Target, a putative HNH endonuclease from a Bacillaceae retron system (possibly a single domain of it): MKKVNRSVIPDSLRINGGKWTADLLAAVQQTGEFSKVSSSLKSNYNQPDVKAALEKMYSGKCCYCERYLGIDSYEHIEHRKPKGLPQFHHLTYEWNNLHWCCQMCNMAKRNQWDDEYPILDPAVEDPKEHVTFNIITGEIAPIQNQKRGETTIKHADLNRDKLVRARERISQKVIKTIVRAKSTPTPEDEAFYKESLLELTHEEADFSSFMEQIVREYL

Starting binder, a 63-residue miniprotein: MTFQERLEALKERAKKFDSVEEAEEIIAEIQQTARDVKAARDPEHKKLYELANDTFKITVPNL

Modelled complex:
Amino acid sequence: MKKVNRSVIPDSLRINGGKWTADLLAAVQQTGEFSKVSSSLKSNYNQPDVKAALEKMYSGKCCYCERYLGIDSYEHIEHRKPKGLPQFHHLTYEWNNLHWCCQMCNMAKRNQWDDEYPILDPAVEDPKEHVTFNIITGEIAPIQNQKRGETTIKHADLNRDKLVRARERISQKVIKTIVRAKSTPTPEDEAFYKESLLELTHEEADFSSFMEQIVREYL
Amino acid sequence: MTFQERLEALKERAKKFDSVEEAEEIIAEIQQTARDVKAARDPEHKKLYELANDTFKITVPNL
């Protein structure tokens, strides 16, 4: 999970968001239940410009787990404040509530929400202040007394087996490179290994926040 | 030998190694122990993972 900068609101949301919100809320009032509202009124945020902006903000990665969402990936527009909760229906088309997410994190989170210790917003907050990785196991844990880190890990299921295994496999390769960087007698070879490690911290790289932590702590 | 005893023994080796090959061996054994803890579904796994990470933190600076 990596801090990003919120881009300018896409034109479709800027132009249409007020009307889409009004029509949605009127339909909720008429039906008495969000679940009975027409799917078209609940999904107008699925515009090409909205998807392109969210994808660019997250460098094509999931906002929570940082898996790259390449060809044949199932991407979701994530509502951090879940649109399915009555107190948040009005935020369905709010640009600052929209994020880019993989299917697994989105399905794990669903409508879960903790009012006291809400899931982190990666476009506002720095996840490094709330969560940390175990470099050996690939697990993620809350920093001591960081309840919002705990909520984020739980709600997005950030320690699911496949995700932990993916981080562990990358960590094994990176650790080998760190040992070589620190044990080479040649300053030029040391510089080469360090540069190779820094490339893994690039914003488009899988799990780059995990790689940043490893590089920061051991280089 | 328990998982904790394995990691404590590796921790003592991590303070004393005198070759890159031994450092690589220690790191590989830390990683293998963490995998064995997971496979065994050991109820103390959180403490054992912390100990594995702490042992690794000793090994790298002594290179």
């Amino acid at each position: 999970m990596k801090k990003v900068n919120r881009s300018v609101i896409p034109d479709s949301l800027r132009i249409n968001g007020g009307k889409w919100t009004a029509d949605l809320l009127a339909a909720v009032q008429q039906t008495g239940e969000f679940s009975k509202v027409s799917s078209s009124l609940k999904s107008n945020y699925n515009q090409p410009d909205v998807k392109a902006a969210l994808e660019k903000m997250y460098s094509g990665k999931c906002c929570y787990c940082e898996r790259y969402l390449g060809i044949d990936s199932y991407e979701h527009i994530e509502h951090r404040k879940p649109k399915g909760l009555p107190q948040f229906h009005h935020l369905t088309y709010e640009w600052n509530n929209l994020h880019w997410c993989c299917q697994m994190c989105n399905m794990a989170k669903r409508n879960q929400w903790d009012d006291e210790y809400p899931i982190l917003d990666p476009a506002v907050e720095d996840p490094k202040e709330h969560v940390t990785f175990n470099i050996i196991t690939g697990e993620i844990a809350p920093i001591q007394n960081q309840k919002r880190g705990e909520t984020t890990i739980k709600h997005a299921d950030l320690n699911r087996d496949k995700l932990v295994r993916a981080r562990e496999r990358i960590s094994q390769k990176v650790i080998k490179t760190i040992v070589r960087a620190k044990s080479t007698p040649t300053p030029e070879d040391e510089a080469f290994y360090k540069e190779s490690l820094l490339e893994l911290t690039h914003e488009e790289a899988d799990f780059s926040s995990f790689m940043e932590q490893i590089v920061r702590e051991y280089l | 030998m328990t998982f904790q005893e394995r990691l404590e023994a590796l921790k003592e080796r991590a303070k004393k190694f005198d070759s890159v090959e031994e450092a690589e061996e220690i790191i590989a054994e830390i990683q293998q122990t963490a995998r064995d803890v997971k496979a065994a579904r050991d109820p103390e796994h959180k403490k054992l993972y912390e100990l594995a990470n702490d042992t690794f933190k000793i090994t790298v600076p002594n290179l």

The site combines the target's N134–E139 stretch of strand and loop with helical residues including I175, V179, K182, S183 and Y218. The binder meets it with helix 2, helix 3 and its C-terminal residue. All structures and binding effects described here are inferred by computation and have not been measured. Changes always refer to binder residues, and the starting binder is the first lead.

## Design 1: E24F and I26L

With E24F and I26L in helix 2, the binder is predicted to bind more loosely. E24 rests against target V179, and the larger phenylalanine also reaches K176 and R180, but binder V20 loses S183. Position 26 has no steady contact in either form. Removing an acid near basic target residues may be costly, although the two changes cannot be separated.

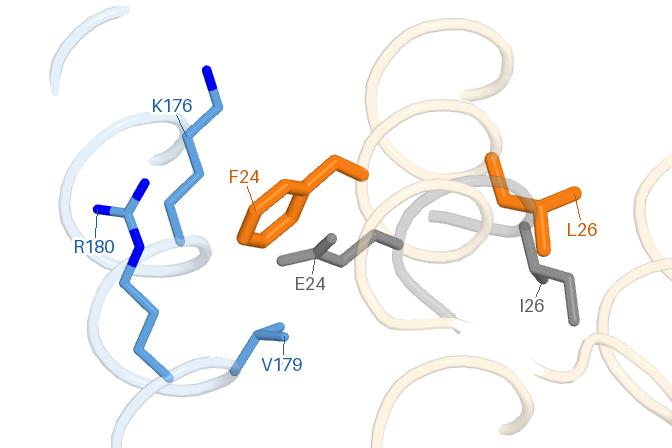
E24F and I26L with target K176, V179 and R180; close-ups show old side chains in gray, new ones in orange and target residues in blue. Each close-up shows one of several predicted models, with close polar atoms joined by dashes; a bond that most other predictions lack is treated as absent in the text.

## Design 2: I30V

The predicted consequence of I30V is weaker complex formation. In helix 2, I30 packs against target I136, which valine, one carbon shorter, only grazes. Binder Q31 gains a hydrogen bond to the I136 backbone, while V20 loses S183. The hydrophobic contact appears to need isoleucine's reach.

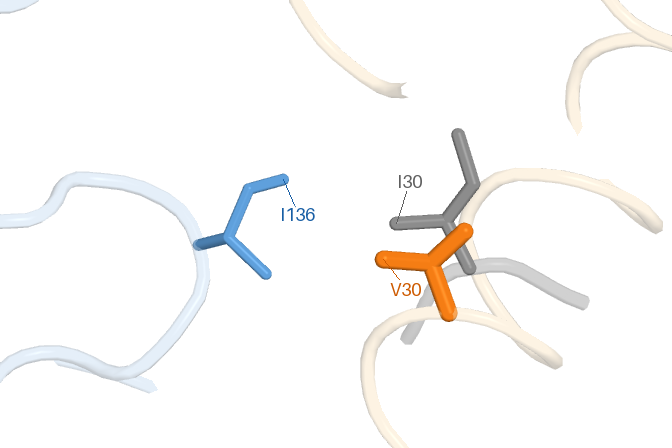
I30V beside target I136.

## Design 3: N53S and F56Y

N53S and F56Y, both in helix 3, sharply worsen predicted affinity. In the current lead, N53 lies against target N134, and F56 sits among I136, I175 and Y218. The variant cannot be placed reliably on the target. Serine may be too short, or tyrosine's hydroxyl may suit the hydrophobic surroundings poorly.

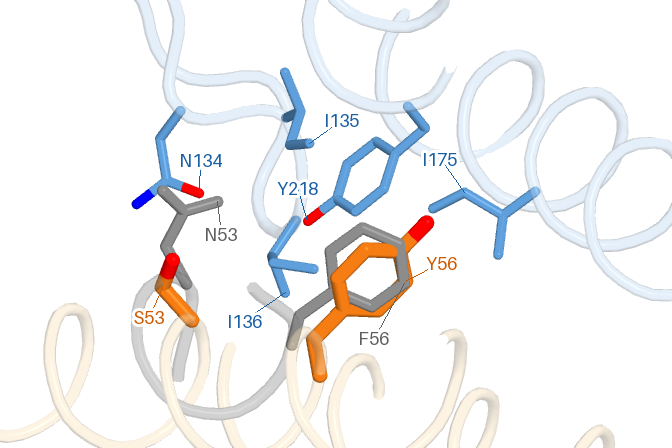
N53S and F56Y with target N134, I135, I136, I175 and Y218.

## Design 4: K38A

Predicted binding goes down with K38A. This helix 2 lysine only brushes target D161, V164 and R165, and alanine has no steady contact. Binder I30 also loses I136, and Y49 and N53 lose their contacts with N134. A light contact here may help seat the rest of the interface.

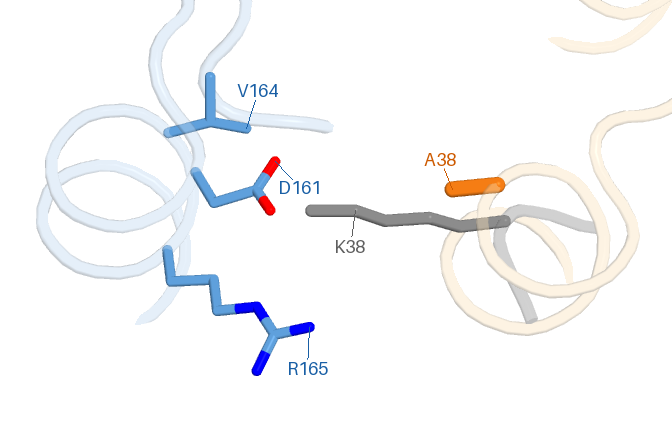
K38A near target D161, V164 and R165.

## Design 5: A52R

Once A52R is made, the binder is expected to grip far more loosely than the current lead. The helix 3 alanine just reaches target I136, and with arginine no convincing bound arrangement emerges. There is probably too little room for a long, charged side chain beside this hydrophobic residue.

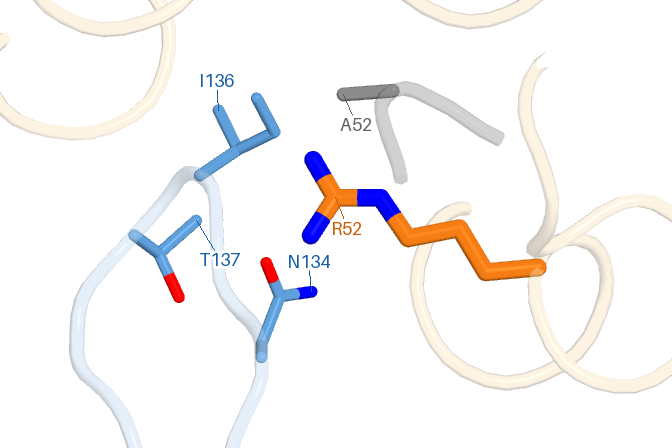
A52R laid onto the earlier design's pose, with target N134, I136 and T137.

## Design 6: K38M

The computed affinity of the K38M variant falls behind that of the current lead. Methionine grazes target T137 and V164 but leaves D161 and R165. Binder F56 gains I135, while I30 again loses I136. Since neither a short nor a long neutral side chain replaces lysine, its positive charge near D161 plausibly matters.

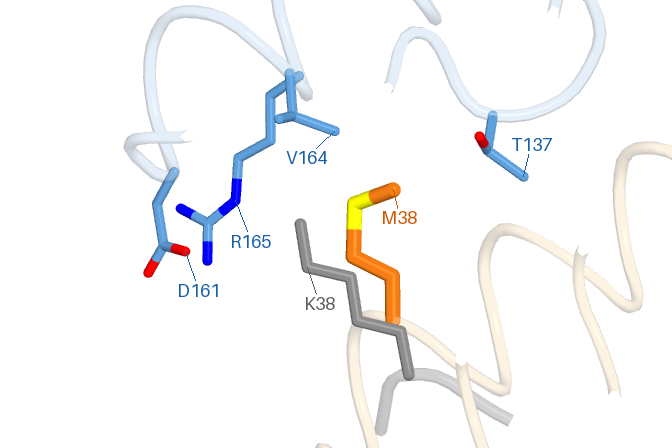
K38M with target T137, D161, V164 and R165.

## Design 7: Y49F

With Y49F, the binder is predicted to bind more tightly. Both rings in helix 3 pack against target T137 and E139, and the hydrogen bond from this residue's backbone to N134 persists. Binder I27 loses I175, so the contacts do not explain the gain. The hydroxyl may have been shielded from water without a good partner. This design becomes the current lead.

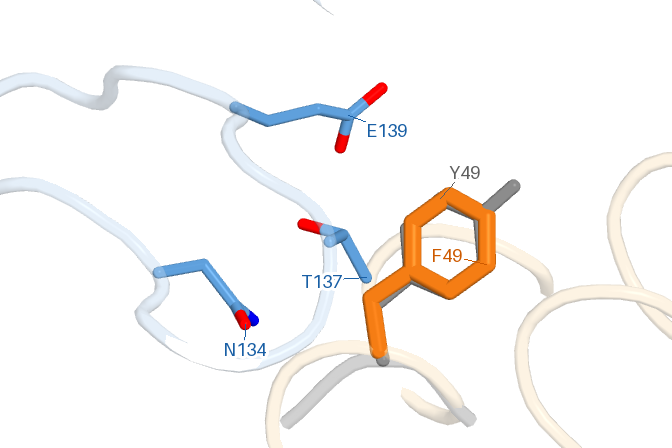
Y49F with target N134, T137 and E139.

## Design 8: N53L

N53L brings a predicted loss of binding. In the current lead, N53 lies against target N134 and hydrogen-bonds to the I135 backbone. Leucine keeps the packing but cannot form that bond. The interface also rearranges: binder E24 forms a salt bridge with R180, while I30 loses I136 and V60 loses Y218. The missing polar group is a likely cause.

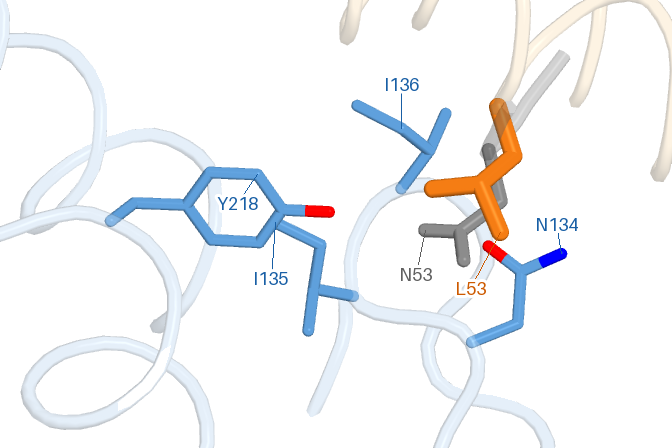
N53L with target N134, I135, I136 and Y218.

## Design 9: N53Q

N53Q improves predicted affinity. Glutamine preserves both the packing against target N134 and the hydrogen bond to the I135 backbone. The contacts are unchanged, but the extra methylene may let the amide reach its partner with better geometry. The current lead now carries Y49F and N53Q.

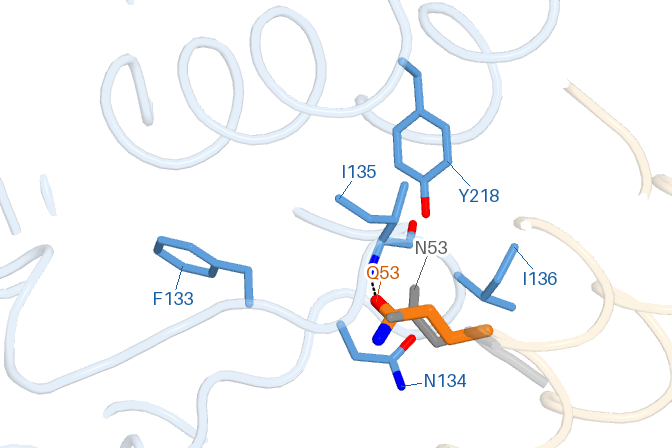
N53Q with target F133, N134, I135, I136 and Y218.

## Design 10: K57G

Predicted binding drops steeply with K57G. The helix 3 lysine lies against target Y218, and the glycine variant has no dependable placement on the target. Glycine removes that packing and also tends to destabilize helices, so it may disturb the neighboring F56 and V60 as well.

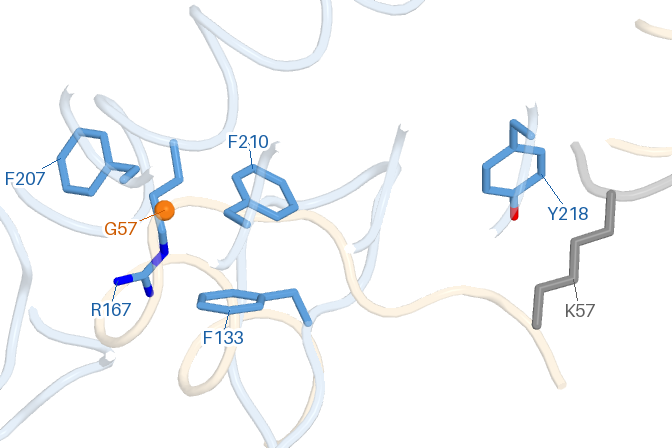
K57G laid onto the earlier design's pose, with target F133, R167, F207, F210 and Y218.

## Design 11: E24Q and H45R

Once E24Q and H45R are made, the binder is expected to grip more loosely than the current lead. Position 24 only skims target V179 before and after, and position 45, in helix 3, has no steady contact in either form. Binder F56 gains I135. These contacts neither explain the loss nor assign it to one change.

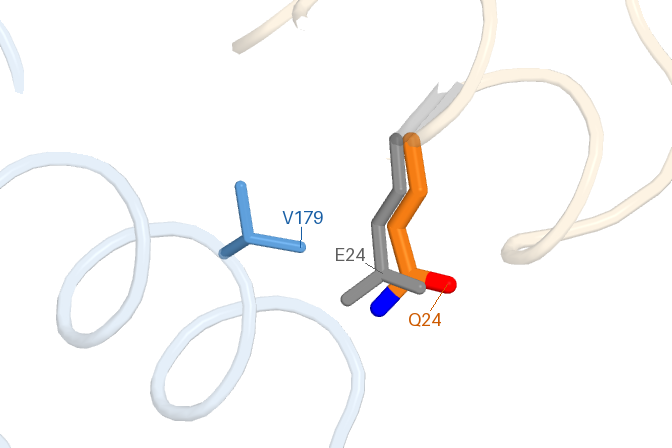
E24Q beside target V179.

## Design 12: Q53I

The computed affinity of the Q53I variant comes out far behind. Isoleucine packs against target N134 and I136 but gives up the hydrogen bond to the I135 backbone. Binder F49 loses its own bond to N134, V20 loses S183 and V60 loses Y218. As with leucine, hydrophobic bulk seems a poor substitute for an amide, and branching near the backbone may add strain.

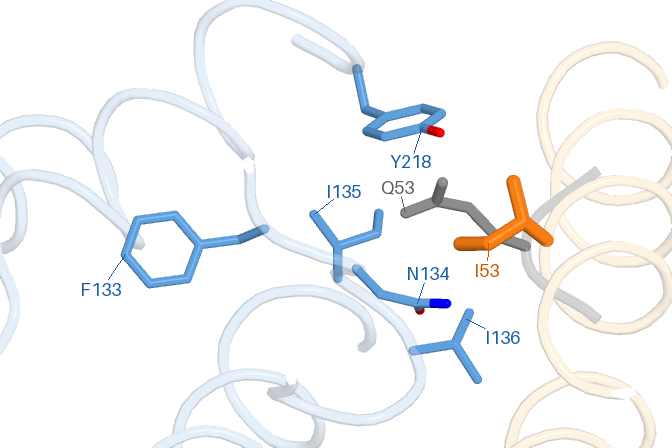
Q53I with target F133, N134, I135, I136 and Y218.

## Design 13: E50K and F56S

With E50K and F56S, the binder is predicted to bind much more loosely. Position 50, in helix 3, just brushes target N134 either way. Serine at 56 still touches I136 and Y218 and hydrogen-bonds to the latter, but no longer reaches I175. Binder K57 trades Y218 for a salt bridge with E217. Loss of the aromatic ring is the likelier cause, though the charge reversal may contribute.

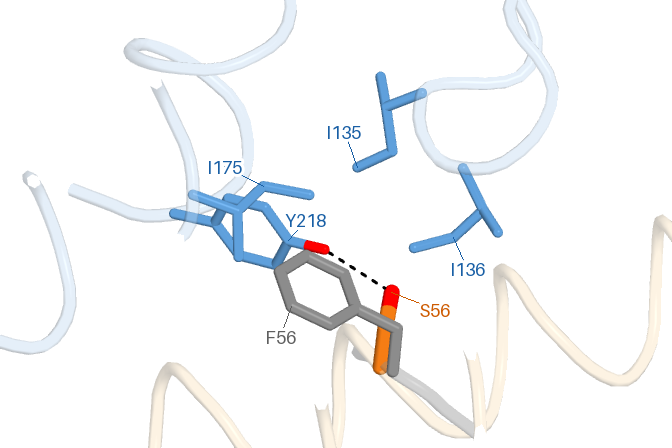
F56S with target I135, I136, I175 and Y218.

## Design 14: E24Q

E24Q alone makes essentially no difference to predicted binding. Glutamine skims target V179 as glutamate does, and binder Q53 and F56 gain packing against I135. The charge at 24 therefore appears dispensable. The loss in design 11 points to H45R, alone or in combination, and lost charge is a doubtful explanation for design 1. The current lead keeps E24.

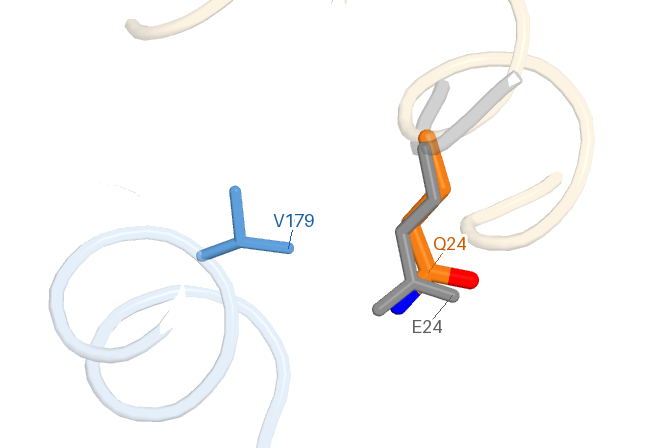
E24Q on its own, next to target V179.

## Design 15: E44N

E44N maintains predicted affinity at about the same level. Neither side chain at this binder loop position makes steady contact with the target, which is consistent with its tolerance of the swap. Binder F56 again picks up I135, and the change is not carried forward.

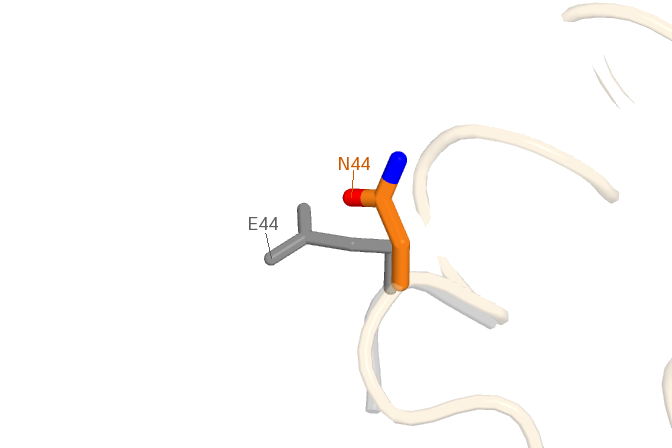
E44N, with no target residue close enough to be drawn.

## Design 16: F56Q and L63K

Predicted binding falls sharply with F56Q and L63K. In the current lead, F56 packs among target I136, I175 and Y218, and the terminal L63 rests on V179 and K182. The variant finds no reliable bound position. Both changes replace hydrophobic contacts with polar groups, and the new lysine could repel K182, so either may be responsible.

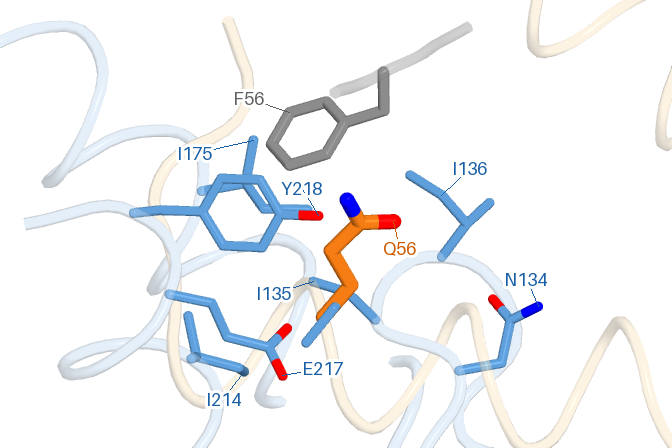
F56Q laid onto the earlier design's pose, with target N134, I135, I136, I175, I214, E217 and Y218.

## Design 17: T59I and P61K

Once T59I and P61K are made, the binder is expected to grip more tightly than the current lead. Neither helix 3 position has steady target contact before or after. However, binder V60, which lies between them, gains I178, and Q53 and F56 gain I135. Replacing proline may regularize the end of the helix, and isoleucine may improve internal packing, but their contributions are unresolved. Both changes are carried forward.

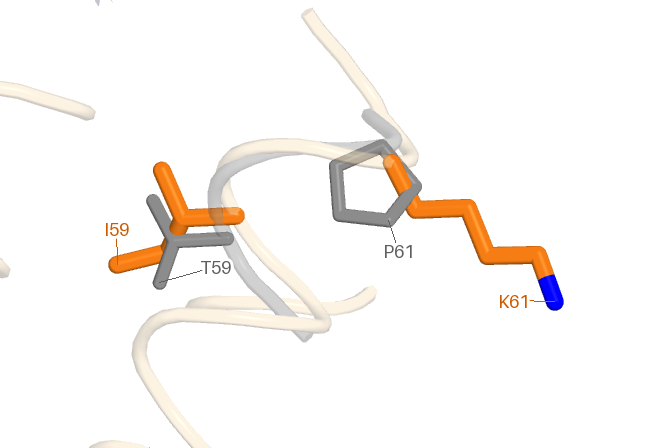
T59I and P61K, with no target residue close enough to be drawn.

## Final design

The best design overall is design 17, which carries Y49F, N53Q, T59I and P61K: MTFQERLEALKERAKKFDSVEEAEEIIAEIQQTARDVKAARDPEHKKLFELAQDTFKIIVKNL

It is predicted to bind far better than the starting binder, with a confidently modelled interface.

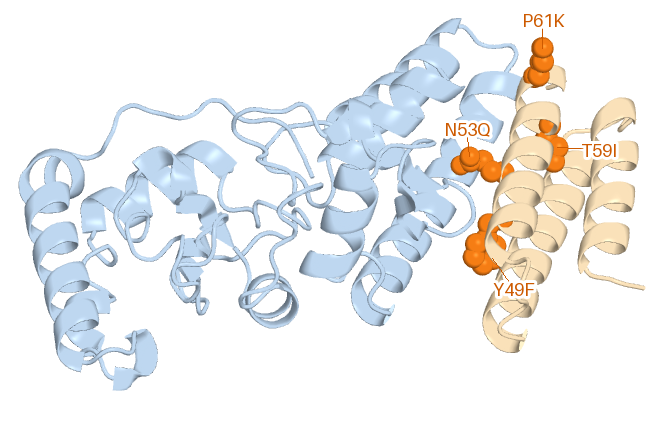
The final complex, with the target in pale blue, the binder in pale orange and side chains that differ from the start as orange spheres.

## What the target favors

The predictions favor a hydrophobic core centered on binder F56, which meets target I135, I136, I175 and Y218. Binder I30 covers I136, K57 lies against Y218, and V60 and L63 extend the contact over I178, V179 and K182. Binder V20 and I27 add packing against S183 and I175.

Along the target's N134–E139 stretch, the preferred side chains are phenylalanine at binder position 49, a small residue such as alanine at 52, and an amide at 53, with glutamine best placed to hydrogen-bond to the I135 backbone. Lysine is favored at 38. In the final model it forms a salt bridge with target D161, as binder R35 does with E168. I59 and K61 are favored as a pair, apparently acting indirectly.

The predictions argue against shortening I30, neutralizing K38, or placing arginine at 52, leucine or isoleucine at 53, or glycine at 57. Every design that replaces F56 fares far worse, although each also carries a second change. Arginine at 45 is suspect, whereas glutamine at 24 and asparagine at 44 are tolerated without predicted benefit.